# Reading a minibinder interface on 3-dehydroquinate dehydratase

A phenylalanine on a loop of the target, 3-dehydroquinate dehydratase, marks the site where the sheet and helix of a 77-residue minibinder meet the enzyme.

Target sequence: MKRVLVILGPNLNMVGVREKGVYGDETAESINLQILEHAQKLGYSCEIFQSNHEGDIIDKIHACRGNYDGVVLNAGALTHYSYALHDAIACVRIPFVETHMSNIHAREEFRHKSVIADVCAGQICGFGKFSYFLALDALKNLM

Starting binder: GKVVRQINVVIFLKKSKDKGRMQRNVDTMIKSATDALEPNLEGYTILSISHVESDAVDEKGNDYVVLSFTALYEEEQ

Co-folded model of the target and the binder:
Amino acid sequence: MKRVLVILGPNLNMVGVREKGVYGDETAESINLQILEHAQKLGYSCEIFQSNHEGDIIDKIHACRGNYDGVVLNAGALTHYSYALHDAIACVRIPFVETHMSNIHAREEFRHKSVIADVCAGQICGFGKFSYFLALDALKNLM
Amino acid sequence: GKVVRQINVVIFLKKSKDKGRMQRNVDTMIKSATDALEPNLEGYTILSISHVESDAVDEKGNDYVVLSFTALYEEEQ
Repeated sequence: MKRVLVILGPNLNMVGVREKGVYGDETAESINLQILEHAQKLGYSCEIFQSNHEGDIIDKIHACRGNYDGVVLNAGALTHYSYALHDAIACVRIPFVETHMSNIHAREEFRHKSVIADVCAGQICGFGKFSYFLALDALKNLM
Repeated sequence: GKVVRQINVVIFLKKSKDKGRMQRNVDTMIKSATDALEPNLEGYTILSISHVESDAVDEKGNDYVVLSFTALYEEEQ
């Protein structure tokens, strides 16, 4: 059984609180349950970890060595500036799939750049909650 | 009236030396992404869903297959 970790960065616990769009207004809790259900259908053991603290996320990434086979990562805004996160991912040598609910390439210029993309196996943007499901699907061919 | 709206979504897949695995990953992502767009648009009139496969190289020289999806739909105002 492959062991998968889903890491959710700063502010992702607040999804569905303030904004509506074509992807709906589902809460983080509801989305997380659906992530777990999708992972179960794929035959994964799956854990979801959310933190607003960069250091906690880095420590969790370090702990992946020998404990997880793949990671789905939505790092929130850390995506665009955290070289510490970049280096943490590079150290653990398991596949990471960078994941965003919105299409970051259709937004502000500073969001177009991901400082972690080059240490991830791929990037999925703009599918709402389905970005996580697609990332789980992608891991099947990466693990 | 009716307004035509567009959703643009993208997947970047880092190229692998294993061409068989790379093609399977590309095929998987095209199927899964296409299947995911229709439920996202439930309640709207879907006009089209299409995708374009292309290549990209980042500033560090990494090669990617890029899957760009476009969904057009009608929204009532």

Every structure and binding effect here is computed, not measured.

That phenylalanine is target Phe127. The binder's first strand pairs with target residues Gln123 to Cys125, while its helix lies along target Phe130 to Asn141. Each round mutates the baseline, the best binder so far, and only an improvement replaces it.

## 1. Val9 to Ile

Binder Val9, on the first strand, rests against target Gly126 and Phe127. Is the Ile variant expected to keep, gain or lose binding?

It is predicted to lose binding. Ile meets the same residues, which suggests there is little room for its extra carbon.

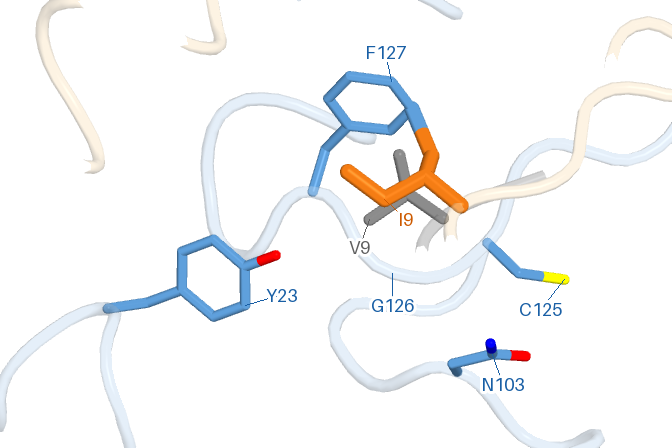
Val9 to Ile near target Gly126 and Phe127, with the old side chain gray, the new one orange and target residues blue. The close-ups each come from a single predicted structure, whose polar contacts are dashed; the text follows the consensus of the predictions, so the two can differ.

## 2. Ile7 to Trp, Met29 to His

Binder Ile7, on the first strand, contacts target Val22, while the helix's Met29 lies against target Asp137 and Ala138. Can this variant out-bind the baseline?

No, it is predicted to fall far short. No reliable pose emerges. Trp may be too bulky or His too polar, but their effects cannot be separated.

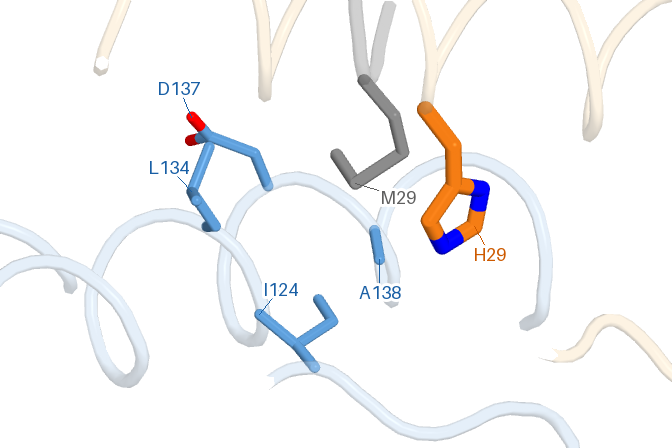
Met29 to His, with target Leu134, Asp137 and Ala138.

## 3. Asn25 to Asp, Tyr64 to His

Binder Asn25, on the helix, meets target Asn141, and third-strand Tyr64 grazes target Ala117 and Asp118. What do these mutations do to the interaction?

They greatly loosen the predicted interaction, leaving the binder's placement uncertain. A charge near nonpolar target Ala138 and Leu142 could be costly, though His64 may also contribute.

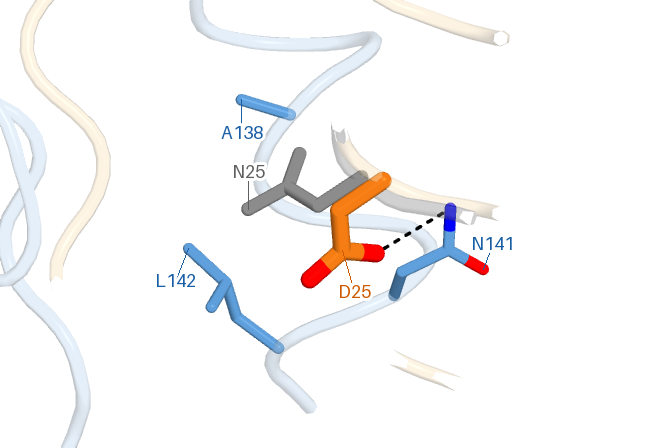
Asn25 to Asp, with target Ala138, Asn141 and Leu142.

## 4. Asn40 to Ala

Binder Asn40, late in the helix, contacts target Tyr23 and Phe130 and hydrogen-bonds to the backbone of target Phe127. Is binding lost with Ala?

No, a large gain is predicted, and Ala40 joins the baseline. The hydrogen bond goes, but both aromatic contacts stay. Binder Ile7, Ser32 and Pro39 now also pack against target Tyr23, Asp137 and Phe130, respectively. A small side chain probably lets the helix settle better than a polar amide does.

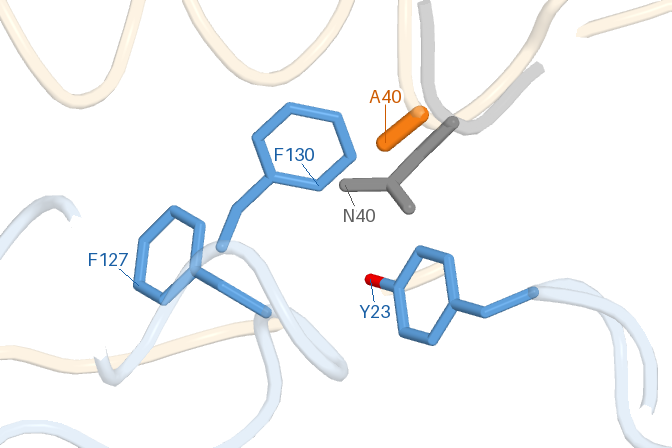
Asn40 to Ala, with target Tyr23, Phe127 and Phe130.

## 5. Leu13 to Lys, Leu41 to Val

Binder Leu13, on the first strand, brushes target Ala121 and Gly122, and the helix's Leu41 just reaches target Val22. Could you say whether this pair is favourable for binding?

It is predicted to be highly unfavourable, with no dependable pose. Lys may bring a charge into a sheltered spot, but this round isolates neither mutation.

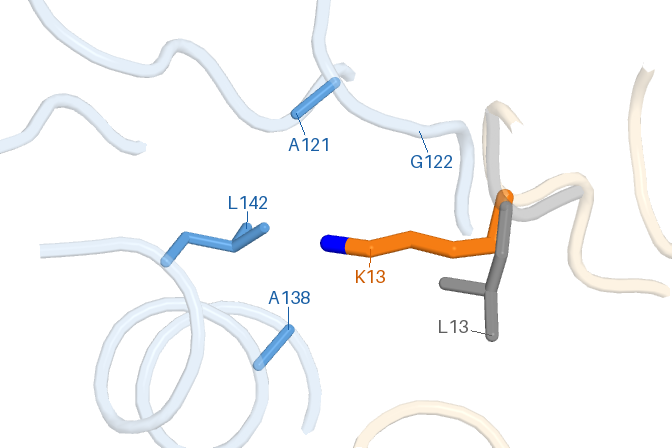
Leu13 to Lys, laid onto the earlier design's pose, with target Ala121, Gly122 and Leu142.

## 6. Ile11 to Thr

Binder Ile11, midway along the paired strand, sits against target Ile124 and Phe127. Is the Thr variant worse at binding than the baseline?

Yes, it is computed to be far worse. Thr keeps Ile124 but loses Phe127, and binder Ala33 parts from target Leu134. The smaller, polar side chain likely leaves a hydrophobic cluster underfilled.

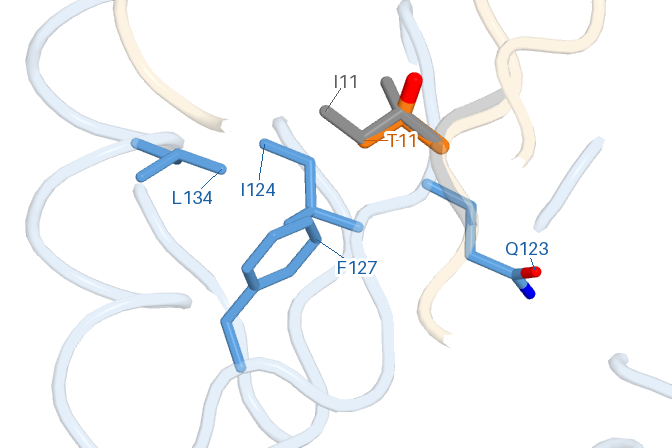
Ile11 to Thr, with target Ile124, Phe127 and Leu134.

## 7. Asn25 to Leu

In the current baseline, binder Asn25 only skims target Asn141 and Leu142. Should we expect Leu to keep, gain or lose binding?

A gain is expected, and Leu25 is carried forward. It nestles against target Ala138, Asn141 and Leu142, while binder Thr28 picks up target Asp137. A hydrophobic side chain seems to suit this largely nonpolar patch of helix.

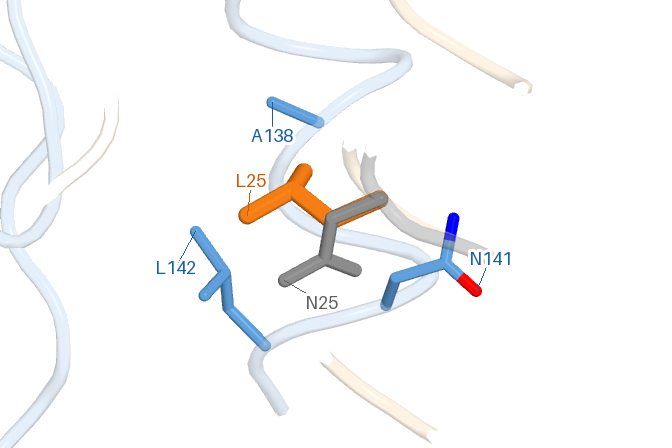
Asn25 to Leu, with target Ala138, Asn141 and Leu142.

## 8. Tyr64 to Phe

Binder Tyr64 makes only glancing contact with target Ala117 and Asp118. Can the Phe variant out-bind the baseline?

No, the prediction is a tie. Phe stays just as peripheral, so the hydroxyl appears dispensable. Around target Asp118, binder Lys14 gains packing, Lys60 loses it, and Asp58 brings a like charge close.

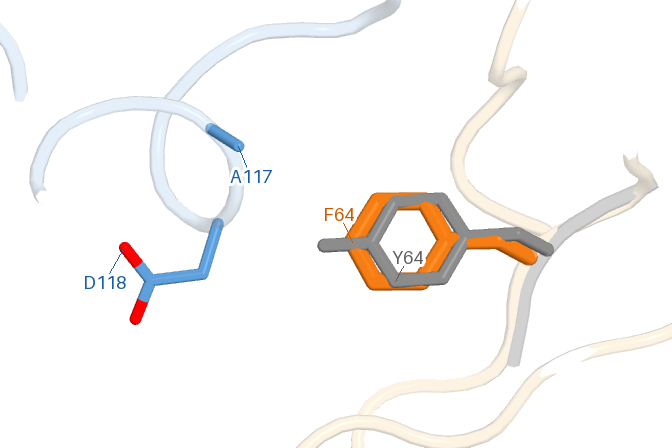
Tyr64 to Phe, with target Ala117 and Asp118.

## 9. Val9 to Ala, Pro39 to Glu

Binder Val9 touches target Gly126 and Phe127, and the helix's Pro39 touches target Phe130. What does this pair do to the interaction?

It tightens the modelled interaction, and both mutations enter the baseline. Each position keeps its partners. Target Val22 gains binder Ile7 and Leu41 but loses Tyr44, and binder Ser32 loses its packing against target Asp137. Ala may relieve crowding, or removing proline may ease the helix; neither can be credited alone.

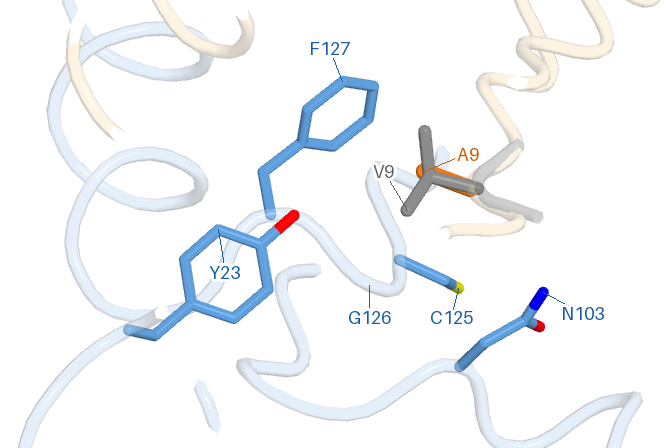
Val9 to Ala, with target Gly126 and Phe127.

## 10. Ser32 to Tyr

Binder Ser32, in mid-helix, hydrogen-bonds to target Asp137. Is binding lost with Tyr?

No, predicted binding is preserved. Tyr leans on Asp137 without that bond. Among other shifts, binder Met29 trades target Asp137 for Leu134, and binder Thr28 loses its hydrogen bond to target Asn141. Gains and losses plausibly cancel.

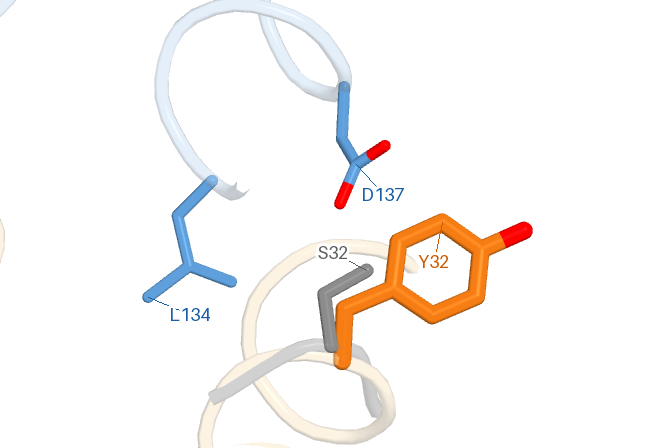
Ser32 to Tyr, with target Leu134 and Asp137.

## 11. Arg24 to Lys, Ala40 to Gly

On the binder's helix, Arg24 grazes target Asn141, and Ala40 rests on target Tyr23 and Phe130. Would you call these mutations favourable for binding?

They are predicted to be neutral. Lys remains marginal, Gly only brushes target Val22, Tyr23 and Phe130, and binder Ile7 leaves Val22. Smallness may matter more at position 40 than the methyl group's contacts.

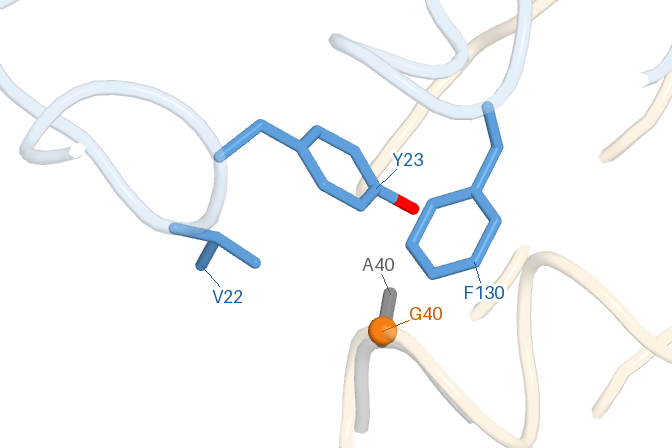
Ala40 to Gly, with target Val22, Tyr23 and Phe130.

## 12. Phe12 to Ile

Binder Phe12 lies against target His105 and Gln123, pairing with the latter backbone to backbone. Does the Ile variant bind worse than the baseline?

No, it is computed to be equivalent. Ile loses His105 but keeps both interactions with Gln123, suggesting that strand pairing matters more than the ring.

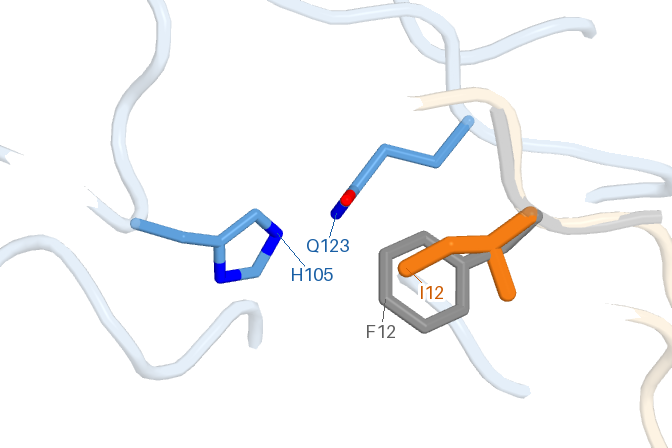
Phe12 to Ile, with target His105 and Gln123.

## 13. Phe12 to Tyr

The baseline still has Phe12 against target His105 and Gln123. Is Tyr likely to keep, gain or lose binding?

It is expected to keep it. Both contacts and the backbone hydrogen bond persist, and the added hydroxyl apparently contributes little.

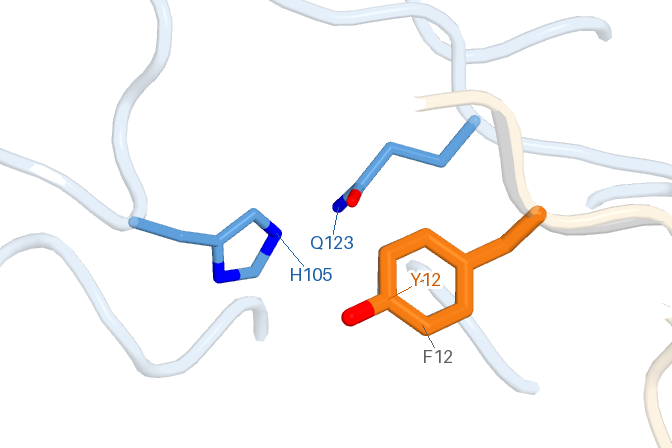
Phe12 to Tyr, with target His105 and Gln123.

## 14. Arg24 to Gln

Binder Arg24 scarcely reaches target Asn141. Can the Gln variant out-bind the baseline?

No, they tie in the prediction. Gln is similarly marginal, while binder Arg21 swaps its packing against target Asn141 for hydrogen bonds to the backbone of target Asn141 and Met143. Position 24 seems not to need a charge.

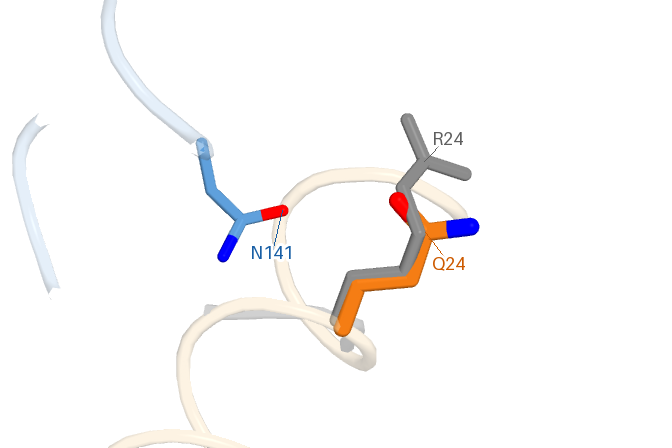
Arg24 to Gln, with target Asn141.

## 15. Ile11 to Val, Leu13 to Lys

Binder Ile11 presses against target Ile124 and Phe127, while Leu13 skims target Ala121 and Gly122. How does this pair affect the interaction?

It loosens the predicted interaction. Val keeps both partners, and Lys adds a faint touch on target Leu142. Among other shifts, binder Lys14 and Ala33 lose packing against target Ala121 and Leu134, respectively. Reduced hydrophobic bulk, the new charge or both could be responsible.

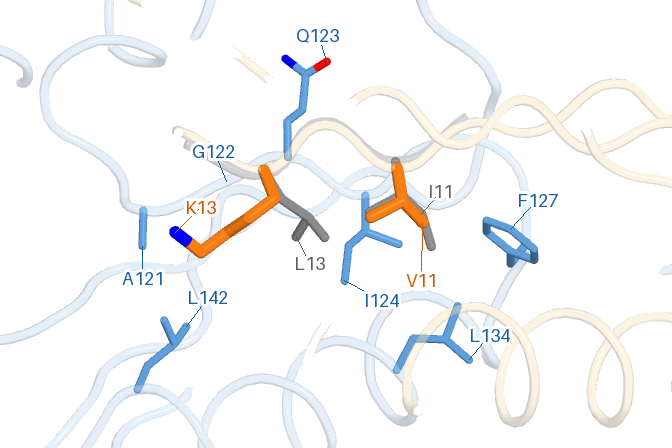
Ile11 to Val and Leu13 to Lys, with target Ala121, Ile124, Phe127 and Leu142.

## 16. Ala9 to Ser

Binder Ala9 tucks against target Gly126 and Phe127. Is binding lost with Ser?

No, modelled binding holds. Ser keeps both contacts and hydrogen-bonds to the Gly126 backbone, which may just repay the cost of taking its hydroxyl out of water.

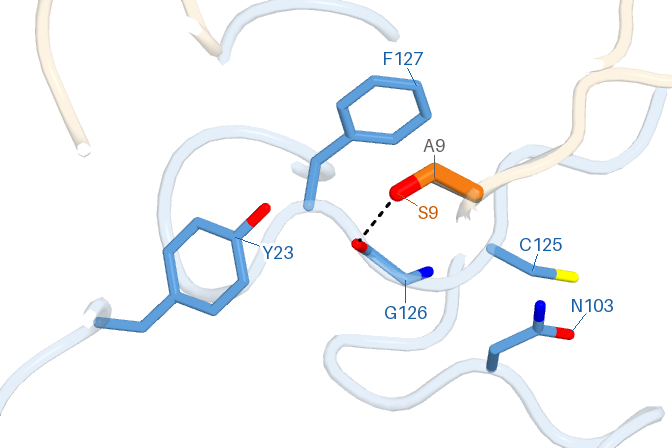
Ala9 to Ser, with target Gly126 and Phe127.

## 17. Ala33 to Ser

Binder Ala33, on the helix, contacts target Phe127 and Leu134. Could you say whether Ser favours binding?

It is predicted neither to help nor to harm. Ser retains both contacts, probably because it is nearly as small. Elsewhere, binder Tyr44 gains packing against target Val22, and binder Lys14 loses it against target Ala121.

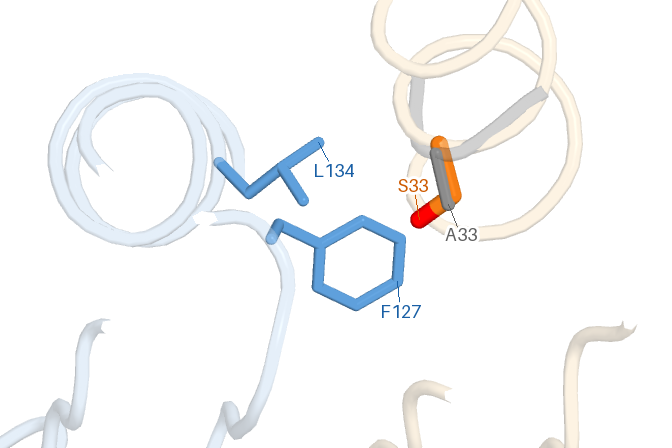
Ala33 to Ser, with target Phe127 and Leu134.

## 18. Arg21 to Met, Tyr44 to His

Binder Arg21, on the helix, leans on target Asn141, and loop residue Tyr44 grazes target Val22. Is this variant worse at binding than the baseline?

No, its predicted binding is equivalent. Met contacts target Leu142 instead, and His still only grazes Val22. Both positions appear to lie on a tolerant rim.

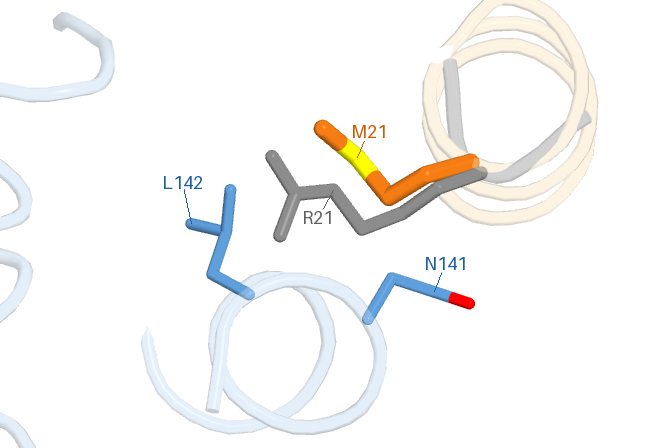
Arg21 to Met, with target Asn141 and Leu142.

## 19. Leu41 to Val

Binder Leu41 now rests against target Val22. Is the Val variant expected to keep, gain or lose binding?

It is predicted to keep it, although the shorter side chain hardly reaches Val22. This points to Leu13 to Lys as the likelier culprit in round 5, though the baseline has since changed.

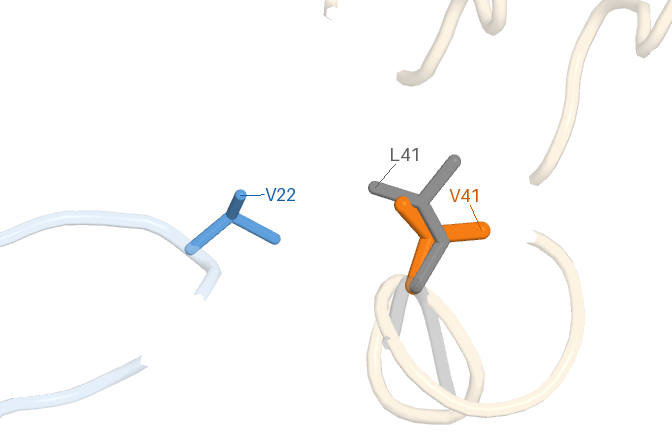
Leu41 to Val, with target Val22.

## What the target wants

The best design carries Val9 to Ala, Asn25 to Leu, Pro39 to Glu and Asn40 to Ala. It is predicted to bind far better than the start, with a confidently modelled interface.

Final binder: GKVVRQINAVIFLKKSKDKGRMQRLVDTMIKSATDALEEALEGYTILSISHVESDAVDEKGNDYVVLSFTALYEEEQ

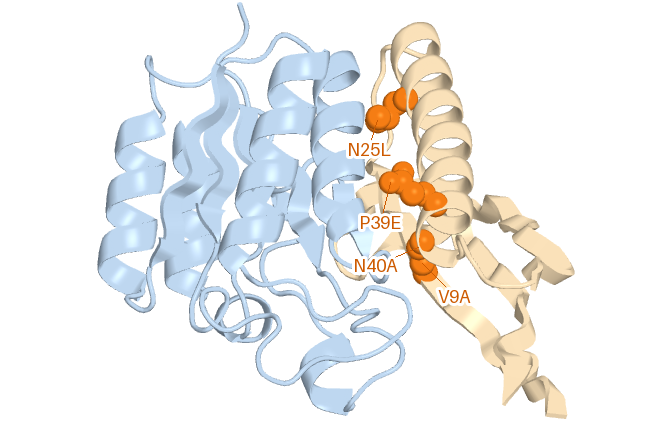
The final complex, with the target pale blue, the binder pale orange and side chains that differ from the start as orange spheres.

The predictions favour a binder strand whose positions 10, 12 and 14 pair through their backbone with target Cys125, Gln123 and Ala121. Binder position 11 wants a full-sized hydrophobic side chain such as Ile against target Ile124 and Phe127. Position 9 fares best with small Ala or Ser, while position 12 accepts Phe, Tyr or Ile.

On the binder's helix, they favour Leu at 25, against target Ala138 and Leu142, and a small residue at 40, beside target Tyr23 and Phe130. Binder position 33 accepts Ala or Ser, and Glu39 is never tested alone. Positions 21, 24, 32, 41, 44 and 64 each tolerate a substitution without gain.

The predictions argue against Ile at binder position 9, Thr at 11 and Asn at 40, despite its hydrogen bond, and probably against Lys at 13. Trp7, Asp25 and His29 also warrant caution, though each is seen only alongside another mutation.